# Varying a nanobody against a Flavobacteriaceae protein

The target is a T9SS type A sorting domain-containing protein from Flavobacteriaceae.

Target sequence: MKILYLTAFLLVSLWSYGQEKPTAETGPSQEIPNFKLYPNPAYSDVVYITSDYNDTKIITVYDVLGEVVLRDRISTNSLNISRLVPGVYVLQVKERHKSMTRKLVVK

Starting nanobody, numbered sequentially rather than by an antibody scheme: QVQLVESGGGSVQAGGSLRLSCAASGSTFNIVAMGWFRQAPGKEREGVAALNVILGIPYYANSVKGRFTVSLDNAKNTVYLQMNSLKPEDTALYYCAAGREVVKDPLDPSDYSYWGQGTQVTVSA

Backbone model:
């Protein structure tokens, strides 16, 4: 009898687990128009991030372990990457409630 | 919104192979992680294999290393799970999942926002 309740509880948890992860498309779900990141690979301390807006951008850079290794807010189109060692990174950019994600290669 | 459709499940004898597919459609432009999860009756859902789709880095549960391979076809937004040397303990409902966040543990189901309905894999002795 208690085993049946535990089984039913686990099934309810699975069902709730699937429902608790919303499929929302709210917020920055649209692409940044005409997004460019260059040079990539980067060989120096600066990369450029441009768009049709060329507005203020929020930058988050993650390493291969998923740790944030750079976070910046730029009002120009240049990002200082001097603190990044050579490697591959995930670069996420937010601009005007839109977003873009790219692989950044630093050499 | 992202839709995930799994296929390729079925029944196979121990030692056999199956290849699962997970096609992603909809607003996929910011998907950064895709993974395979499984749940056997009476057990919690567990991570099997996952991929950082931006960097191409795979992750495997210890129980499947050397037997399973996860891969991505970027052109089709499709993740595959090649399952070789299947064992009866691999019997489960297999789910594809996707996330828009960079995750620290790619095999943790709590970090994924989008889920398929699952495909059954049954491995007989």
């Amino acid at each position: 009898m208690k085993i049946l309740y535990l089984t039913a509880f686990l099934l309810v948890s699975l069902w709730s687990y699937g429902q608790e992860k919303p499929t929302a498309e709210t917020g920055p779900s649209q692409e940044i128009p005409n997004f460019k990141l260059y040079p990539n690979p980067a060989y120096s301390d600066v990369v450029y991030i441009t768009s049709d807006y060329n507005d203020t951008k929020i930058i988050t850079v993650y390493d291969v372990l998923g740790e944030v290794v750079l976070r910046d807010r730029i009002s120009t189109n240049s990002l200082n990457i001097s603190r990044l060692v050579p490697g591959v990174y995930v670069l996420q950019v937010k601009e005007r409630h839109k977003s873009m994600t790219r692989k950044l290669v630093v050499k | 919104q992202v839709q995930l459709v799994e296929s390729g499940g079925g029944s196979v004898q121990a030692g056999g192979s199956l290849r699962l597919s997970c096609a992603a459609s909809g607003s996929t432009f910011n998907i950064v992680a895709m993974g395979w999860f499984r749940q056997a009756p009476g057990k919690e859902r567990e991570g099997v294999a996952a991929l950082n789709v931006i960097l191409g880095i795979p992750y495997y549960a210890n129980s499947v290393k050397g037997r399973f391979t996860v891969s991505l076809d970027n052109a089709k937004n499709t993740v595959y799970l090649q399952m070789n040397s299947l064992k009866p303990e691999d019997t489960a409902l297999y789910y594809c999942a996707a996330g828009r966040e960079v995750v620290k543990d790619p095999l943790d189901p709590s970090d994924y926002s989008y889920w398929g309905q699952g495909t059954q894999v049954t491995v007989s002795a």

All structures and effects on binding are computed, and none has been tested experimentally.

## The three binding loops

The first variant combines L55G, I57V and Y114N. In the nanobody's CDR2, Leu55 rests on the target's Val64, Val88, Tyr89, Val90 and Lys103, with Ile57 also on Val64, while Tyr114 in CDR3 grazes target Ala24 and Glu25. The changes are predicted to impair binding severely. No reliable complex emerges, possibly because glycine leaves a largely hydrophobic patch uncovered.

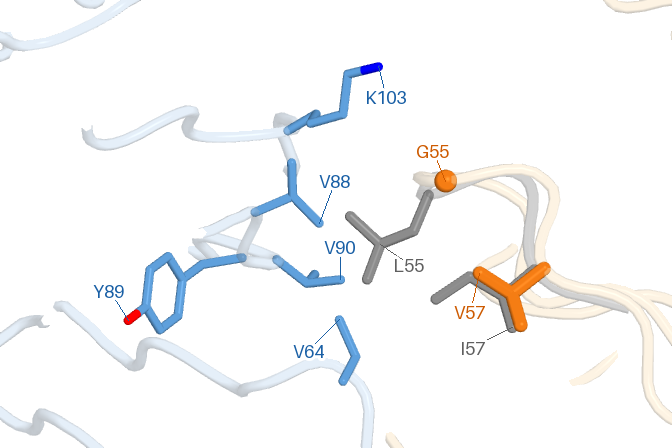
L55G and I57V overlaid on the earlier pose near target Val64 and Val90, with old side chains gray, new ones orange and target residues blue. Each close-up shows one of several predicted models, with close polar atoms joined by dashes; the text counts only contacts that most of the models share.

Next come F29S, I54V and R100F. Phe29 in CDR1 lies against target Ser29, Gln30 and Glu31, Ile54 touches target Val90, Thr101 and Lys103, and Arg100 in CDR3 forms a salt bridge with target Glu25. This variant is a better predicted binder and becomes the current lead.

The new serine hydrogen-bonds to Glu31, and the valine keeps Val90 and Lys103. Phe100 trades the salt bridge for packing on target Pro28 and Ser29, and its backbone hydrogen-bonds to target Gln92. Polar and nonpolar groups may now be better matched, though no single change can take the credit.

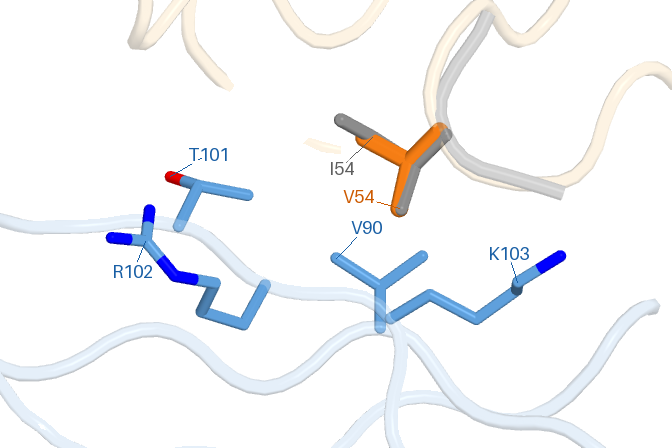
I54V beside target Val90, Thr101 and Lys103.

G56D alters a CDR2 glycine with no lasting target contact. It is predicted to be helpful and joins the current lead. Asp56 makes no lasting contact either, so the contacts leave the gain unexplained.

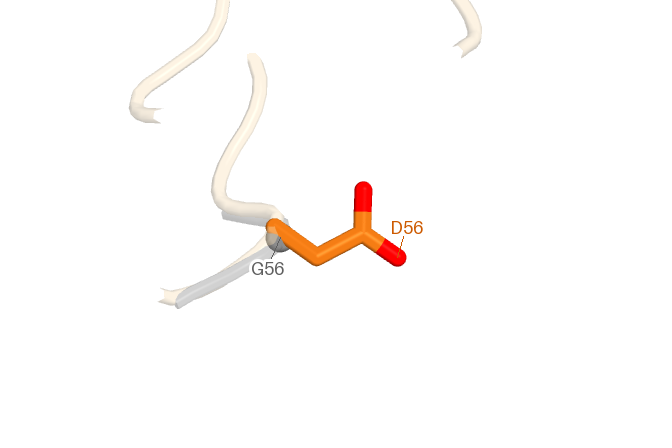
G56D, with no target residue near enough to draw.

## CDR1 and CDR3 along the target's loops

S29K, F100H and K104F replace the nanobody's serine bonded to target Glu31, its phenylalanine on target Pro28 and its lysine paired with target Glu67. The variant ranks far lower and has no dependable pose. Phenylalanine cannot form the lysine's salt bridge, which is one plausible cost.

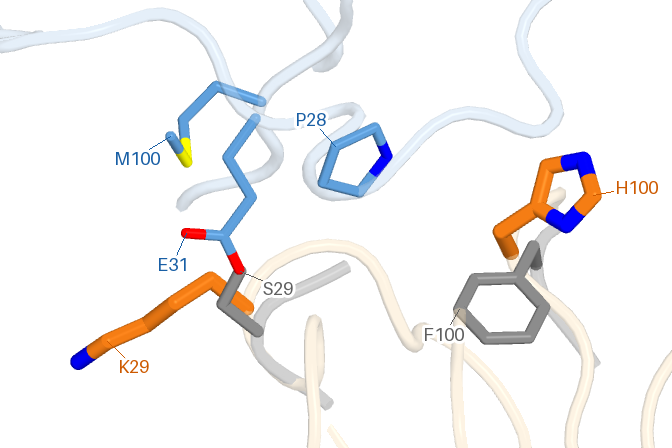
S29K and F100H near target Pro28, Glu31 and Met100.

N30F and F100G follow. Nanobody Asn30 hydrogen-bonds to target Ser99 and Thr101, including their backbones, and touches Met100, while Phe100 covers target Pro28. The pair is predicted to be very harmful. The model finds no convincing complex, perhaps because both the amide's hydrogen bonds and the ring's packing are gone.

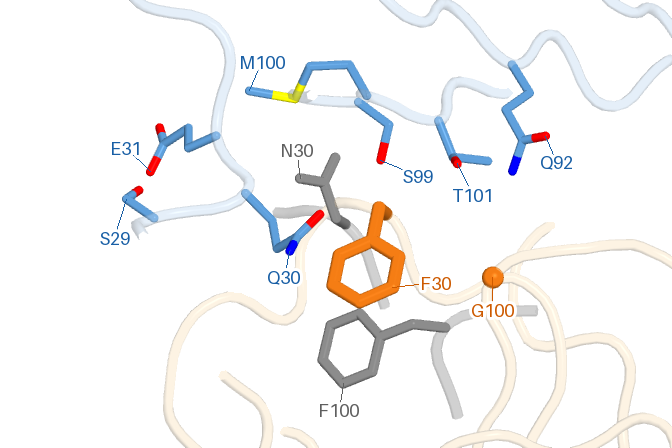
N30F and F100G near target Ser29, Gln92, Ser99 and Thr101.

## Around target Val64 and Val90

L55M, S113N and Y114H change the nanobody's leucine on the valine patch, a serine with no regular contact, and a tyrosine now resting on target Pro28. The variant underperforms badly in silico, and its placement is uncertain. Flexible methionine may fit the patch less well, but the CDR3 changes could also be responsible.

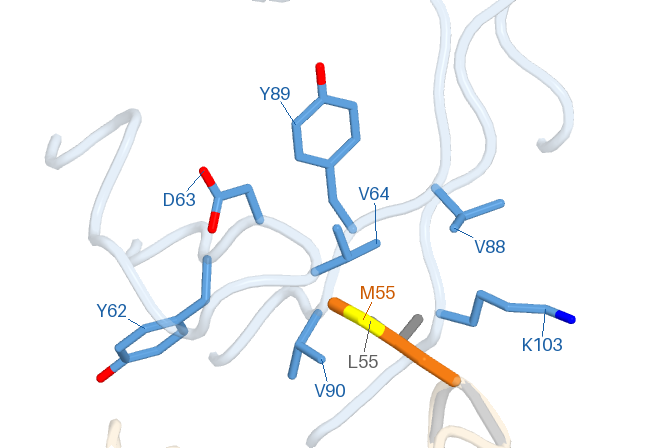
L55M overlaid on the earlier pose, near target Val64, Val88 and Val90.

I57A and K104R alter the nanobody residues that touch target Val64 and Glu67, respectively. The result is a much poorer predicted binder, without a trustworthy pose. Arginine keeps the charge, so the shortened side chain at 57 or the different shape at 104 may be the problem.

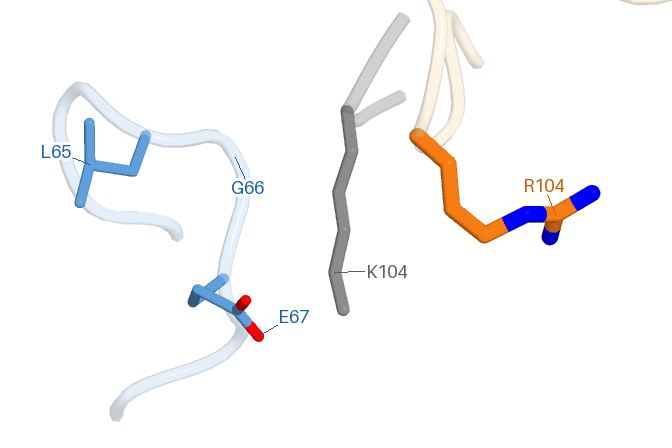
K104R overlaid on the earlier pose, beside target Leu65, Gly66 and Glu67.

S29K returns with L55Y, replacing the nanobody's partner for target Glu31 and its leucine on the valine patch. This variant ranks far below the current lead. No binding mode is well defined, so lysine's opposite charge to Glu31 is not enough here, and tyrosine may be too bulky for the patch.

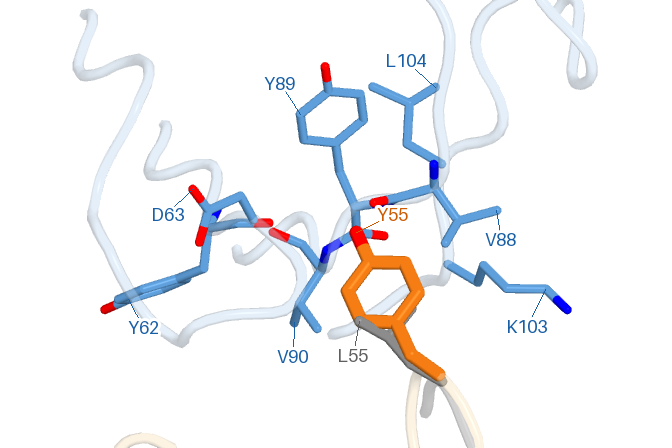
L55Y overlaid on the earlier pose, near target Tyr62, Val88, Val90 and Lys103.

V32Y and M34L both sit in CDR1, where Val32 only brushes target Gln92 and Thr101 and Met34 has no persistent contact. The pair outperforms the current lead in silico and is carried forward.

Tyr32 packs on target Val90, while Leu34 stays out of contact. Nanobody Val102 loses Val90, and Asn30 loses a hydrogen bond to target Ser99 but still holds the target's backbone. The larger ring probably covers Val90 better, although an indirect contribution from Leu34 is possible.

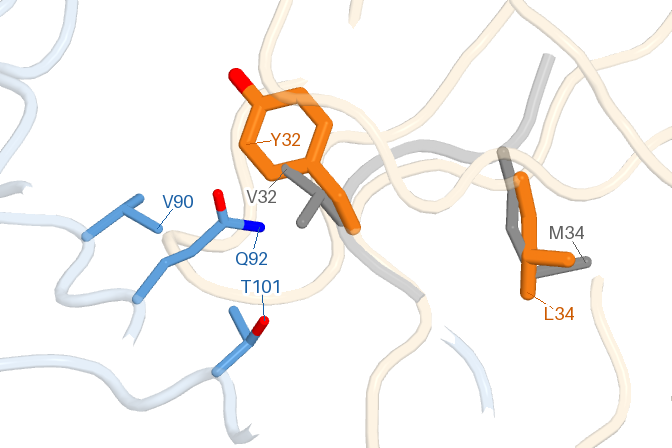
V32Y and M34L, with target Val90, Gln92 and Thr101.

I57V, F100N and Y114F change the nanobody's isoleucine on target Val64, its phenylalanine on target Pro28 and Ser29, and a tyrosine that skims that same serine. Together they are predicted to impair binding sharply. No credible pose remains, and the loss of nonpolar surface at 57 and 100 is a likely cause.

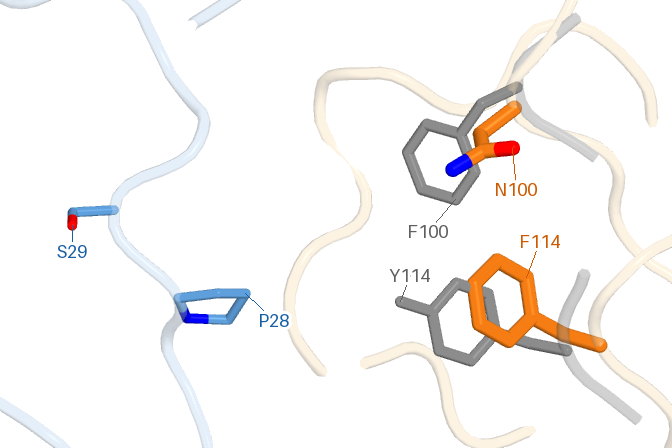
F100N and Y114F near target Pro28 and Ser29.

## The CDR2 tip and neighboring loops

L55I swaps the nanobody's leucine on target Val64, Val88, Val90 and Lys103 for its isomer. It is a far poorer predicted binder. Isoleucine touches the same residues, and nanobody Val54 even gains target Thr101, so the contacts do not explain the drop. Branching closer to the backbone may suit this loop poorly, suggesting that shape matters as well as hydrophobicity.

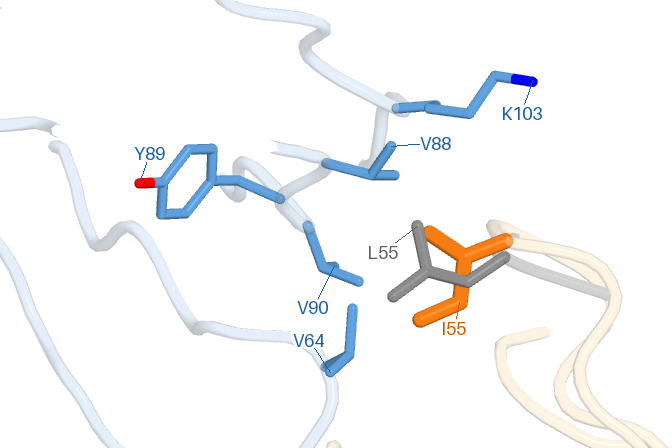
L55I among target Val64, Val88, Val90 and Lys103.

V54P and Y59K replace the nanobody's valine on target Val90 and Lys103 and a tyrosine that just reaches target Val64. The variant ranks much lower.

Pro54 keeps the valine's partners, and Lys59 finds none. Nanobody Asn30 exchanges its bonds to the backbone of target Ser99 and Thr101 for others, and Lys104 stops packing on target Glu67. These distant losses suggest a shifted fit, despite new hydrogen bonds from CDR1.

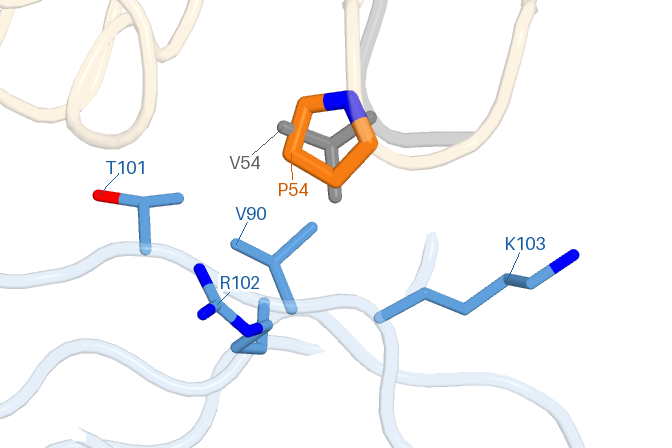
V54P beside target Val90, Thr101 and Lys103.

S27H, V54F and V102L enlarge a residue in each nanobody loop. Ser27 touches target Ser29, Val54 touches Val90 and Lys103, and Val102 touches Tyr62 and Gln92. The set is predicted to be strongly harmful. The complex is poorly defined, with crowding a possible reason.

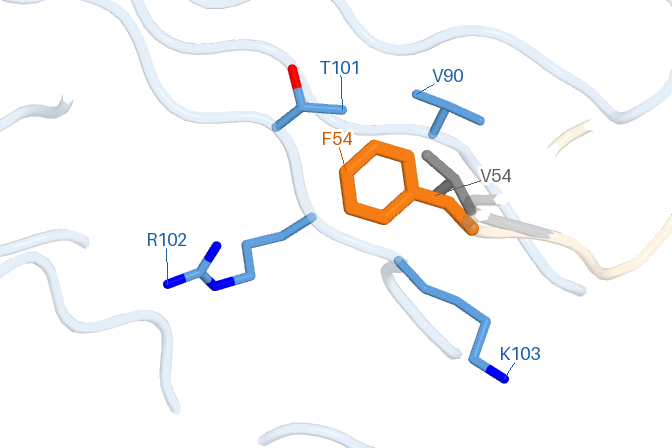
V54F overlaid on the earlier pose, near target Val90, Thr101 and Lys103.

## CDR1 beside target Ser29 and Glu31

S29Y, F100L and Y114N replace the nanobody's serine bonded to target Glu31, its phenylalanine on target Pro28 and Ser29, and its lightly touching CDR3 tyrosine. The variant underperforms by a wide margin in silico, with no reliable pose. Bulk at 29 and the missing ring at 100 are both suspects.

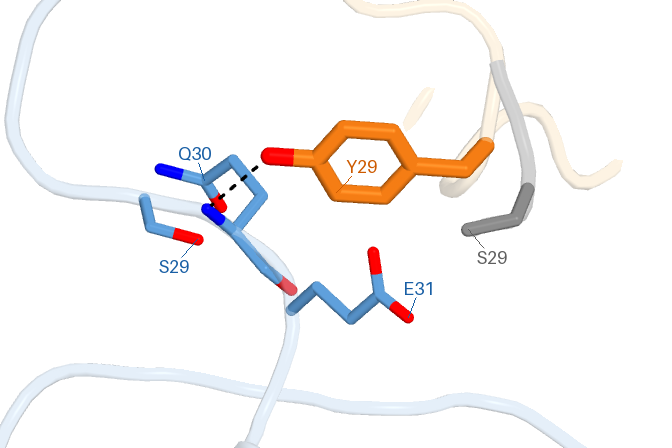
S29Y near target Ser29, Gln30 and Glu31.

S27D and L55F change the nanobody's serine against target Ser29 and its leucine on the valine patch. They are predicted to impair binding greatly. Asp27 sits close to target Glu31, where like charges probably repel. Phe55 gains target Tyr89 but loses Lys103, and nanobody Lys104 no longer packs on target Glu67, so either change could contribute.

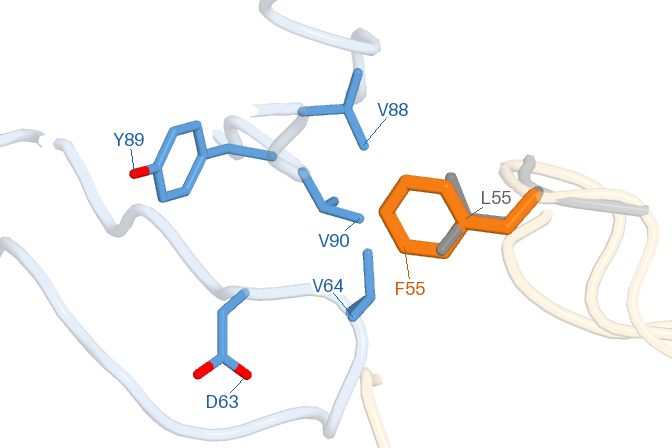
L55F near target Val64, Val88, Tyr89 and Val90, with the old binder overlaid on the new pose.

S27I alone replaces the nanobody serine that touches target Ser29. It ranks far lower. Ile27 makes no stable contact, and although its neighbors gain contacts with target Glu31, nanobody Asn30 loses the backbone of target Ser99 and Thr101, and Leu55 loses target Val88. The bulkier residue appears to displace CDR1.

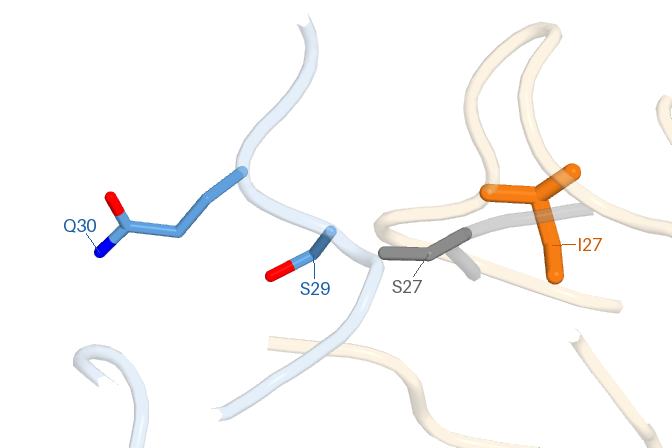
S27I near target Ser29 and Gln30.

S29T and Y32F alter the nanobody's serine bonded to target Glu31 and its tyrosine on target Val90. The pair is predicted to be harmless but no real help, so the current lead stays.

Thr29 keeps the hydrogen bond and packs on Glu31, while Phe32 only grazes Val90. Nanobody Lys104 gains target Gly66, and Phe100 loses its backbone bond to target Gln92. These gains and losses may cancel out.

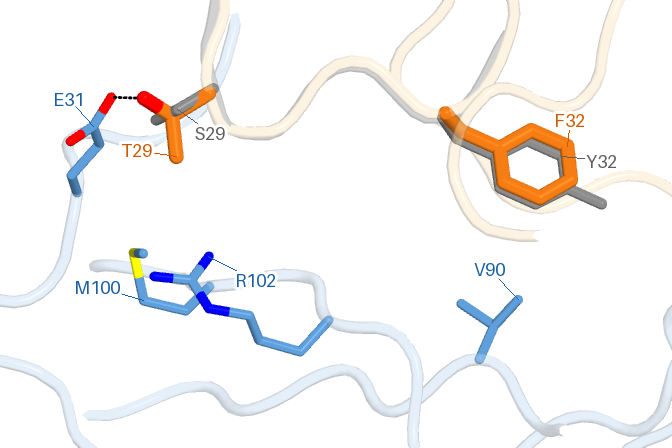
S29T and Y32F, with target Glu31, Val90, Met100 and Arg102.

## The whole interface

The best design carries F29S, V32Y, M34L, I54V, G56D and R100F. It is a far better predicted binder than the start, and its interface is modeled with confidence.

Final sequence: QVQLVESGGGSVQAGGSLRLSCAASGSTSNIYALGWFRQAPGKEREGVAALNVVLDIPYYANSVKGRFTVSLDNAKNTVYLQMNSLKPEDTALYYCAAGFEVVKDPLDPSDYSYWGQGTQVTVSA

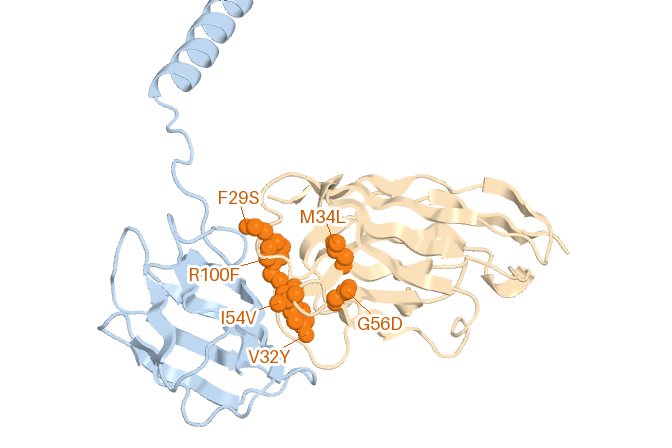
The final complex, with the target pale blue, the nanobody pale orange and changed side chains as orange spheres.

The predictions favor closely fitted nonpolar cover over target Val64, Val88 and Val90, supplied by nanobody Leu55, Val54, Ile57 and an aromatic residue at 32. Leucine looks especially important, since even isoleucine scores poorly in its place. In CDR3, they favor Phe100 on target Pro28 and Ser29, Val102 on Tyr62 and Gln92, and Lys104 paired with Glu67, though these positions were only varied alongside others.

In CDR1, they favor serine at 27, a small hydroxyl-bearing residue at 29 for target Glu31, and Asn30 bonded to the backbone of target Ser99 and Thr101. Asp56 is also preferred, without a direct contact. They argue against bulk at 27 or 29, negative charge near Glu31, trimming the hydrophobic contacts at 55, 57 and 100, and changes that pull Asn30 off the target's strand.